Mutations in a minibinder against a bacterial cold shock domain

A tryptophan lay on the strands of the target, a bacterial cold shock domain-containing protein, alongside a patch of phenylalanines bordered by lysines. A 93-residue minibinder was modelled with its second and third helices across this site. All structures and binding outcomes here came from computation, and none was measured in an assay.

Target sequence: MSGTNGTNGNHLKGRVKWFNDQKGFGFITRENSPDVFVHHSAIRMEGFRTLREGEEVQFELLESPKGLQAVNVSRPD

Starting binder: QNHFLSFREALEALIELLKRLKKQVDDLTVEDIADLFEDNFRDLVEDIDDEVADRMVDFFIFAQNAFRAFFNSDSKDALRKNFEKAIKKLESQ

The predicted pose of the binder on its target:
């Protein structure tokens, strides 16, 4: 049911700049925007919570006292 | 042969990286400084084990936050001040 998704189309898109599988974090890049830190716990996929360099992803920005990071990171569509 | 850095050594390496980038604020573009941070940060991550990496995650996020103003104002003075804040915060750990 489309009404179950908590998003209203405000997902951002970017590409994985690099991601270290062993340490579980990396960065997502977009044009004309700062690169965004991503931790593996923010990856919203069934199975492995990892990303591959150059992979296109969609995500949301979380602003917290510690800084800006990507959350709800998934493959597009 | 190199051993993985301890938590304290990794924290000091992150502090030293920020200090070096702060010194280059006047000589490089903000984008160049951000690229240098991420390249050196990537290298640092390779020198630590998983336990140290887990302890460092919040510090990595905090250090990355120093670049937050970089697209908002492109002000080198603001970037320098953000580096100073981040360095002081990390040094207090």
């Amino acid at each position: 049911m489309s009404g179950t998704n908590g998003t209203n189309g405000n997902h951002l898109k970017g590409r994985v700049k690099w991601f270290n599988d062993q340490k579980g974090f990396g960065f997502i890049t977009r044009e004309n925007s700062p690169d965004v830190f991503v931790h593996h716990s923010a990856i919203r996929m069934e199975g492995f919570r990892t990303l591959r360099e150059g992979e296109e992803v969609q995500f949301e920005l979380l602003e917290s006292p510690k800084g800006l990071q990507a959350v709800n990171v998934s493959r597009p569509d | 042969q190199n051993h993985f850095l301890s938590f304290r050594e990794a924290l000091e390496a992150l502090i030293e990286l920020l200090k070096r980038l702060k010194k280059q604020v006047d000589d490089l573009t903000v984008e160049d400084i951000a690229d240098l941070f991420e390249d050196n940060f990537r290298d640092l991550v390779e020198d630590i084990d998983d336990e140290v990496a887990d302890r460092m995650v919040d510090f990595f996020i905090f250090a990355q936050n120093a670049f937050r103003a970089f697209f908002n104002s492109d002000s080198k003075d603001a970037l320098r001040k953000n580096f100073e804040k981040a360095i002081k915060k990390l040094e207090s750990q």

Each round mutated the incumbent, the best design up to that point. Target residues are labelled as such, and all others belong to the binder.

The first round examined F37D in helix 2, where the phenylalanine only grazed target F27. Predicted binding was diminished, and the mutation was dropped. The variant could not be placed reliably on the target. So slight a contact hardly explains this, though the phenylalanine may have supported the binder's own fold.

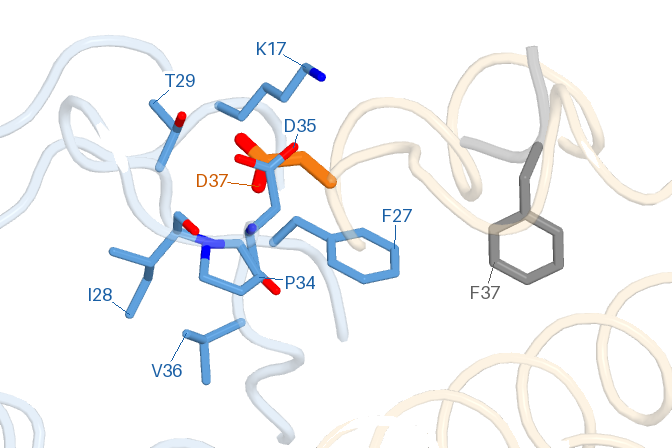
F37D, laid onto the earlier pose near target F27 and D35, with the old side chain gray, the new one orange and target residues blue. Only one of the repeated predictions is pictured each time, with dashes for its possible hydrogen bonds; the text counts only contacts that most of the models share.

Round 2 made Q64Y in helix 3. The glutamine lay against target F27 and hydrogen-bonded to the backbone of target D35. With the incumbent as the baseline, Q64Y raised predicted affinity and was kept. Tyrosine preserved both interactions and also packed against target D35, while binder F37 and F41 gained aromatic contacts. The broad ring probably covered this edge of the patch more fully.

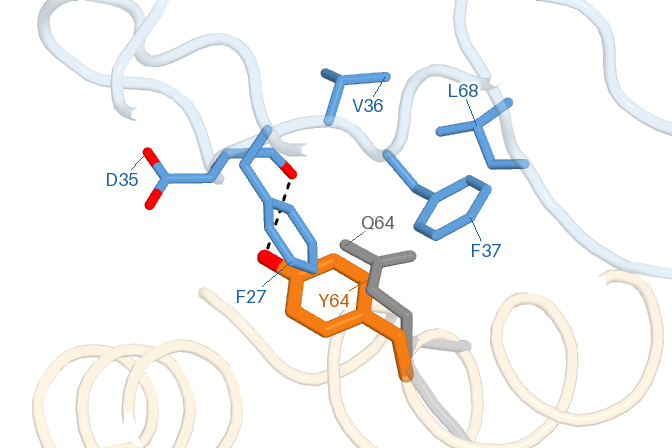
Q64Y with target F27, D35 and F37.

Round 3 combined F41S, F60E and I61V. F41 covered target W18, F25, F27 and F37, F60 met target F25 and F37, and I61 met target F37, K66 and G67. The modelled interface became far weaker, and the set was discarded. No dependable pose remained, plausibly because so much nonpolar surface was removed at once.

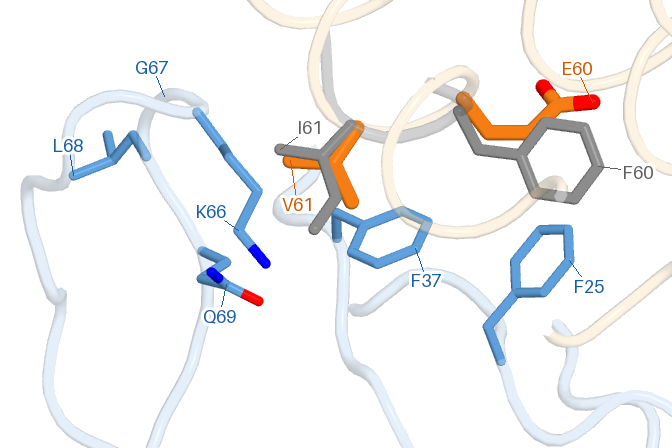
I61V and F60E with target F25, F37 and K66.

Round 4 examined R68W in helix 3. The arginine touched target P34 and L68 and hydrogen-bonded to the backbone of target D35, but lay near the like charge of target R30. Predicted binding was diminished, so arginine stayed. Tryptophan merely brushed target P34 and D35, suggesting that its rigid ring could not replace the lost packing and hydrogen bond.

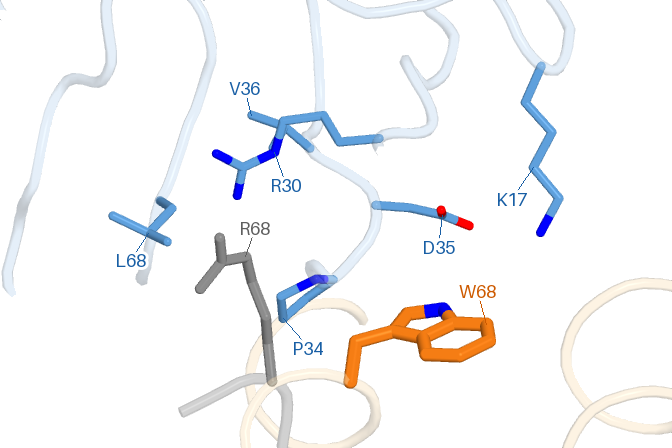
R68W with target R30, P34, D35 and L68.

Round 5 made E38V, F41I and D49E. E38 formed a salt bridge with target K17 and packed on target F27, but sat close to acidic target D35. F41 spanned the aromatic patch, and loop residue D49 skimmed target K23. Together the mutations raised predicted affinity and were carried forward. V38 packed against target K17, W18 and F27, with a backbone hydrogen bond to the tryptophan. I41 retained only target W18, E49 stayed peripheral, and D50 gained a salt bridge to target K23. Replacing a charge with nonpolar packing at 38 may have helped, although no mutation was isolated.

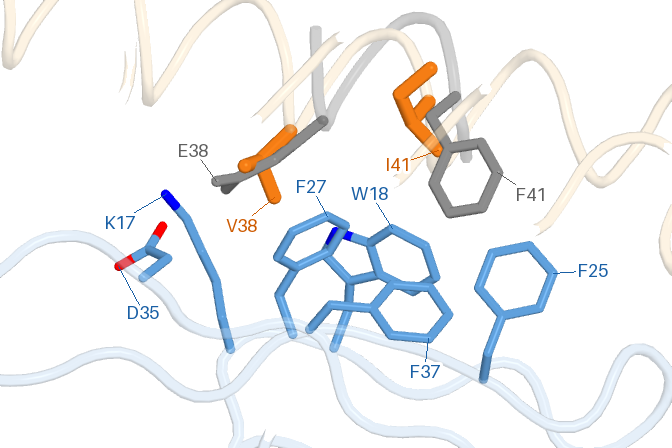
E38V and F41I with target K17, W18 and F27.

Round 6 introduced R42I, E46D, E49Q and A53E. R42 lay on target W18 and paired with target E53, and E46 hydrogen-bonded to target N20. A53 rested on target K23, which E49 scarcely reached. The modelled interface became far weaker, and the incumbent stood. No credible pose emerged. Losing the arginine's two roles was one possible cause among several.

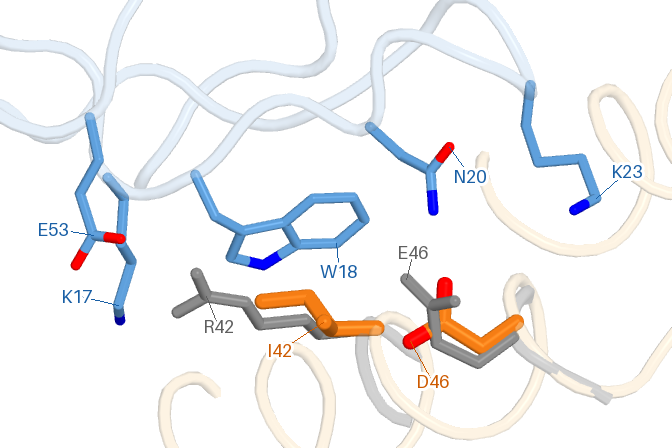
R42I and E46D, laid onto the earlier pose near target W18, N20 and E53.

Round 7 examined F71Y at a loop residue resting on target P34. Predicted binding was essentially unaffected, and phenylalanine stayed. Tyrosine touched target S33 as well as P34, but its hydroxyl apparently added little.

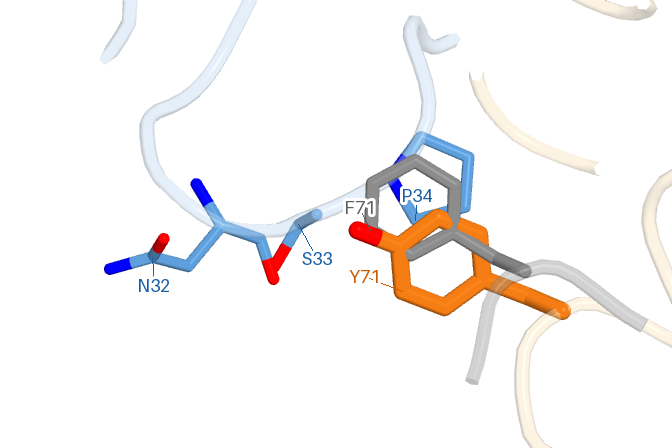
F71Y with target S33 and P34.

Round 8 made D50G in helix 3, where the aspartate formed a salt bridge with target K23. Predicted affinity remained near baseline, and the mutation was not adopted. Glycine hardly reached that lysine, while V45 regained contact with it. The salt bridge thus seemed dispensable.

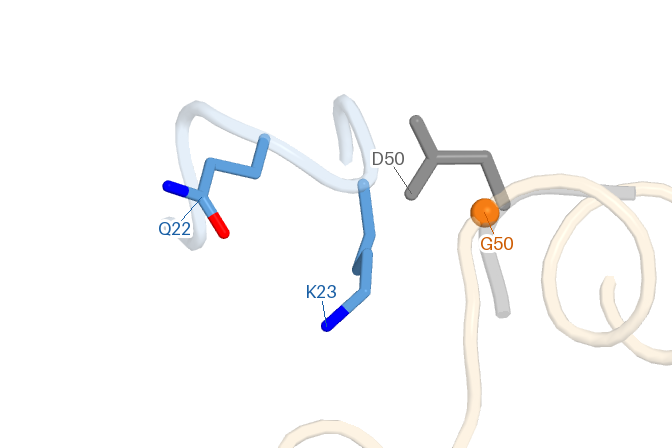
D50G with target Q22 and K23.

Round 9 paired V57A with R68Q in helix 3. V57 contacted target F25 and F37, and R68 contacted target P34 and L68. The modelled interface became stronger, and both were kept. A57 retained target F25 and Q68 retained target P34. V45 and I48 now packed on target K23, and D54 hydrogen-bonded to target H39. Smaller side chains may have let the helix settle closer, but their separate effects were unresolved.

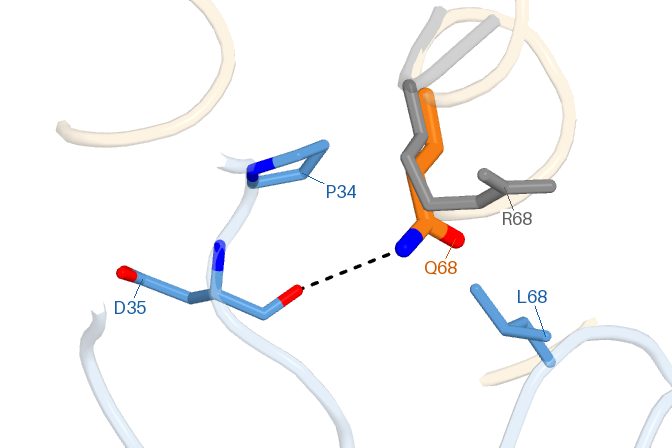
R68Q with target P34, D35 and L68.

Round 10 examined F71Y in the new incumbent, where phenylalanine touched target S33 and P34. Predicted binding was again about unchanged, and the mutation was left out. Tyrosine made the same contacts, so either ring seemed to serve.

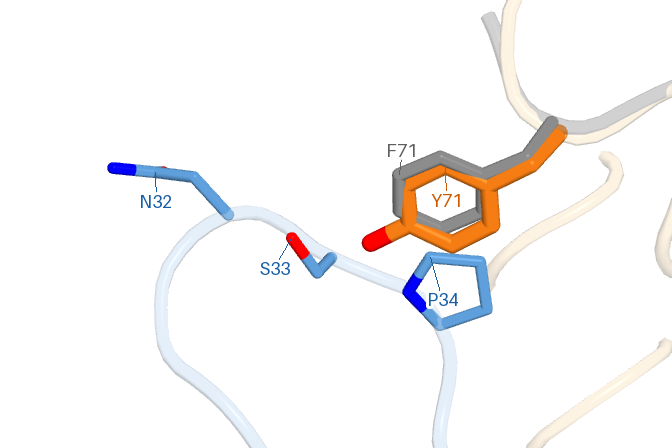
F71Y with target N32, S33 and P34.

Round 11 made E46L and A53S. E46 lightly touched target N20 and K23, and A53 packed against that lysine. The pair sharply lowered predicted affinity and was rejected. L46 grazed target N20 and S53 still met target K23, but the lysine lost a backbone hydrogen bond from V45 and packing from I48 and D50. This wider loosening may explain the decline.

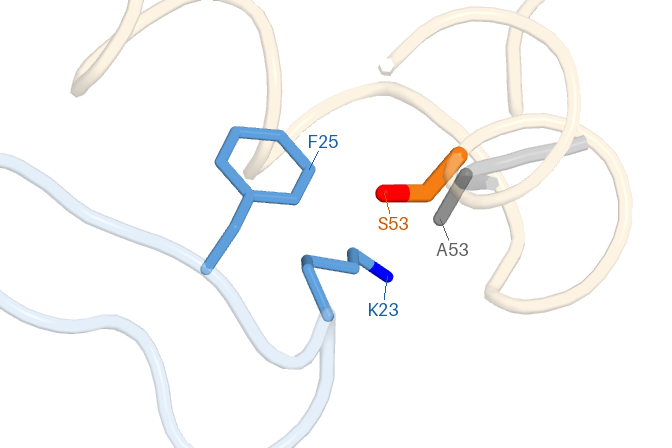
A53S with target K23 and F25.

Round 12 combined I48D and I61F. Loop residue I48 held target K23 through packing and a backbone hydrogen bond, while I61 met target F37, K66, G67 and Q69. The modelled interface became weaker, and neither was kept. D48 preserved only the hydrogen bond. F61 additionally reached target L68, but D54 lost its bond to target H39. The larger ring may have displaced helix 3, or aspartate may have suited the loop poorly.

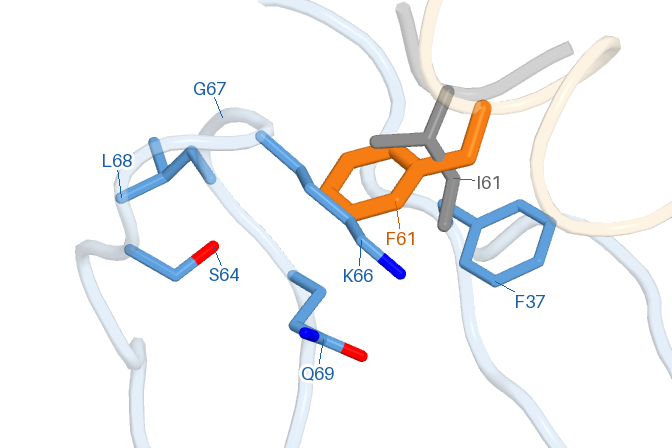
I61F with target F37, K66, L68 and Q69.

Round 13 examined V45G, I61L, N65S and F71Y. V45 packed against target N20, K23 and F25, with a backbone hydrogen bond to the lysine. I61 met target F37, K66, G67 and Q69, N65 touched target G67, and F71 touched target S33 and P34. Predicted binding was enhanced, and all four entered the incumbent. G45 kept only the hydrogen bond, L61 kept the isoleucine's partners, S65 made glancing contact, and Y71 stayed on target P34. With packing reduced overall, the contacts did not explain the gain.

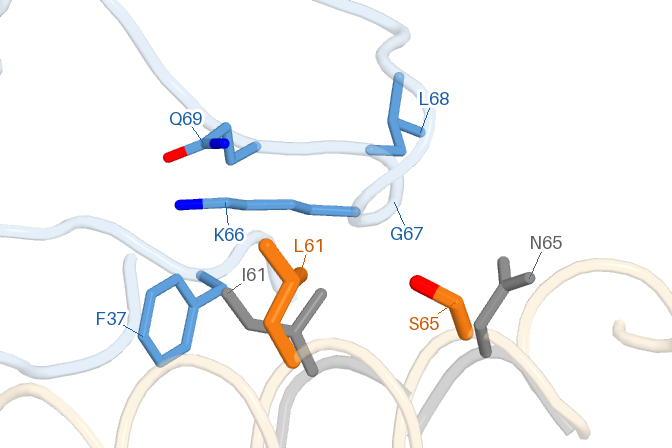
I61L and N65S with target F37, K66, G67 and Q69.

Round 14 made R42E, G45A, E46F and D54W. R42 engaged target W18 and E53, the backbones of G45 and E46 bonded to target K23, and D54 bonded to target H39. The set greatly lowered predicted affinity and was discarded. The binder shifted, with E42 pairing with target K17 in place of binder D35. A45 reached target F25, F46 made no lasting contact, and W54 lay against target K23, G24 and H40. Charge reversal and added bulk may have forced a poorer fit.

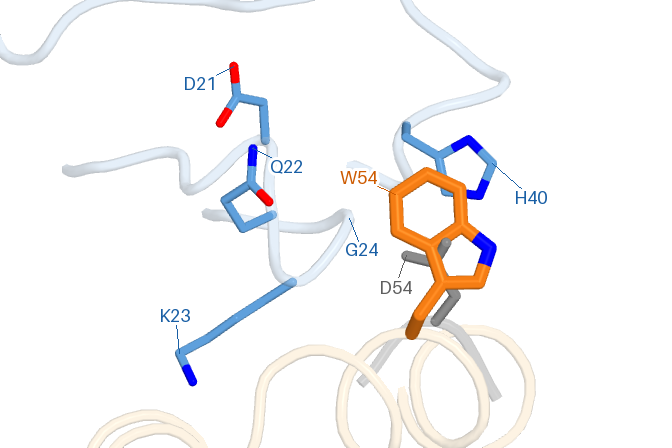
D54W with target K23, G24 and H40, with the old binder laid onto the new pose.

Round 15 paired D50Q with Y64R. D50 packed and formed a salt bridge with target K23, while Y64 covered target F27 and D35. The modelled interface became far weaker, and the incumbent remained. Q50 lost the salt bridge. R64 kept target F27 and the hydrogen bond to the backbone of target D35, but no longer packed on that aspartate. Since D50G had been tolerated, losing tyrosine was the likelier cause.

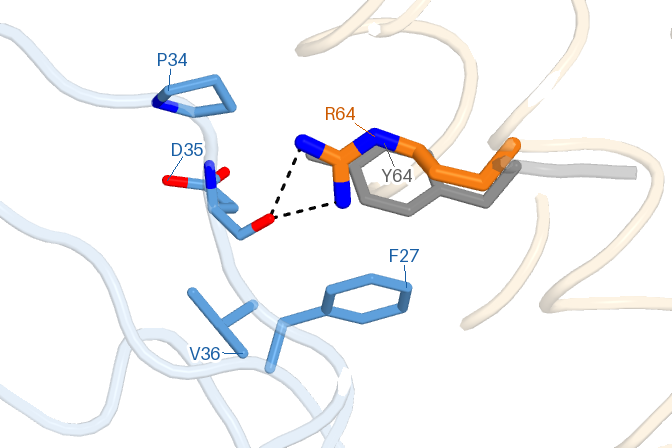
Y64R with target F27 and D35.

Round 16 examined D35K in helix 2. The aspartate paired with target K17 but also lay near target D35. Predicted binding was largely unaffected, and aspartate stayed. Lysine found no steady partner, so the lost attraction and the relieved repulsion may have cancelled.

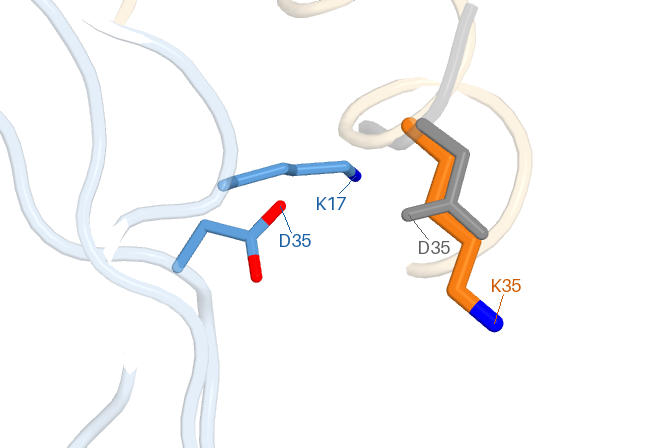
Binder D35K with target K17 and D35.

Round 17 made A53Y and Y71E, where alanine rested on target K23 and tyrosine on target P34. The pair steeply lowered predicted affinity and was rejected. The variant had no trustworthy pose. Crowding at 53, loss of the ring at 71, or both could have been responsible.

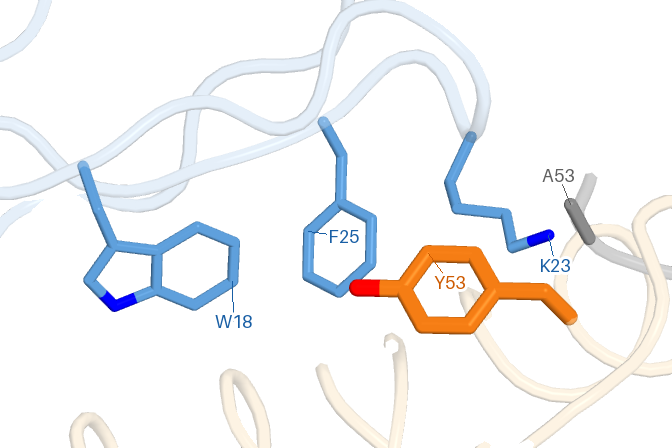
A53Y with target W18, K23 and F25.

The best design came from round 13 and carried E38V, F41I, V45G, D49E, V57A, I61L, Q64Y, N65S, R68Q and F71Y. Its predicted binding far exceeded that of the starting binder, and its interface was modelled with confidence.

Final binder: QNHFLSFREALEALIELLKRLKKQVDDLTVEDIADLFVDNIRDLGEDIEDEVADRMADFFLFAYSAFQAFYNSDSKDALRKNFEKAIKKLESQ

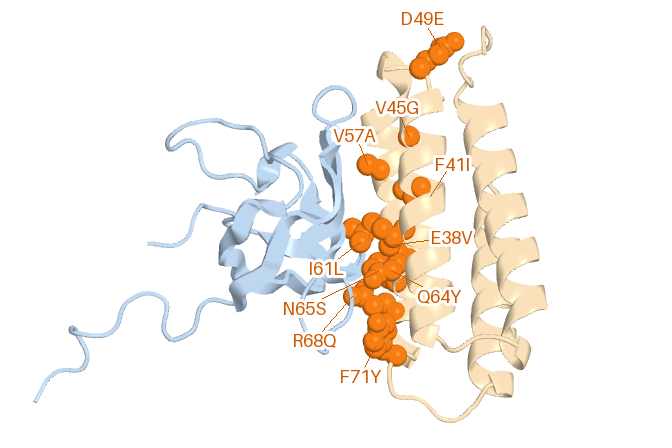
The final complex, with the target pale blue, the binder pale orange and side chains that differ from the start as orange spheres.

The predictions favored nonpolar cover for the target's aromatic patch: V38 and I41 on target W18, A57 and F60 on target F25, and L61 on target F37. Tyrosine at 64, over target F27 and D35, was the only gain traced to a single mutation. Around this core, the favored design had R42 spanning target W18 and E53, backbone hydrogen bonds from 45, 46 and 48 to target K23, and a small alanine at 53 beside that lysine. D54 and D58 supplied polar partners for target H39 and K66, while glutamine at 68 and either phenylalanine or tyrosine at 71 suited the region around target P34.

The salt bridges from 35 and 50 appeared individually optional. The predictions disfavored aspartate at 37 and tryptophan at 68. They also disfavored every variant that altered R42, E46 or A53, or put a charge at 60 or 64, although those mutations were only tested in combinations.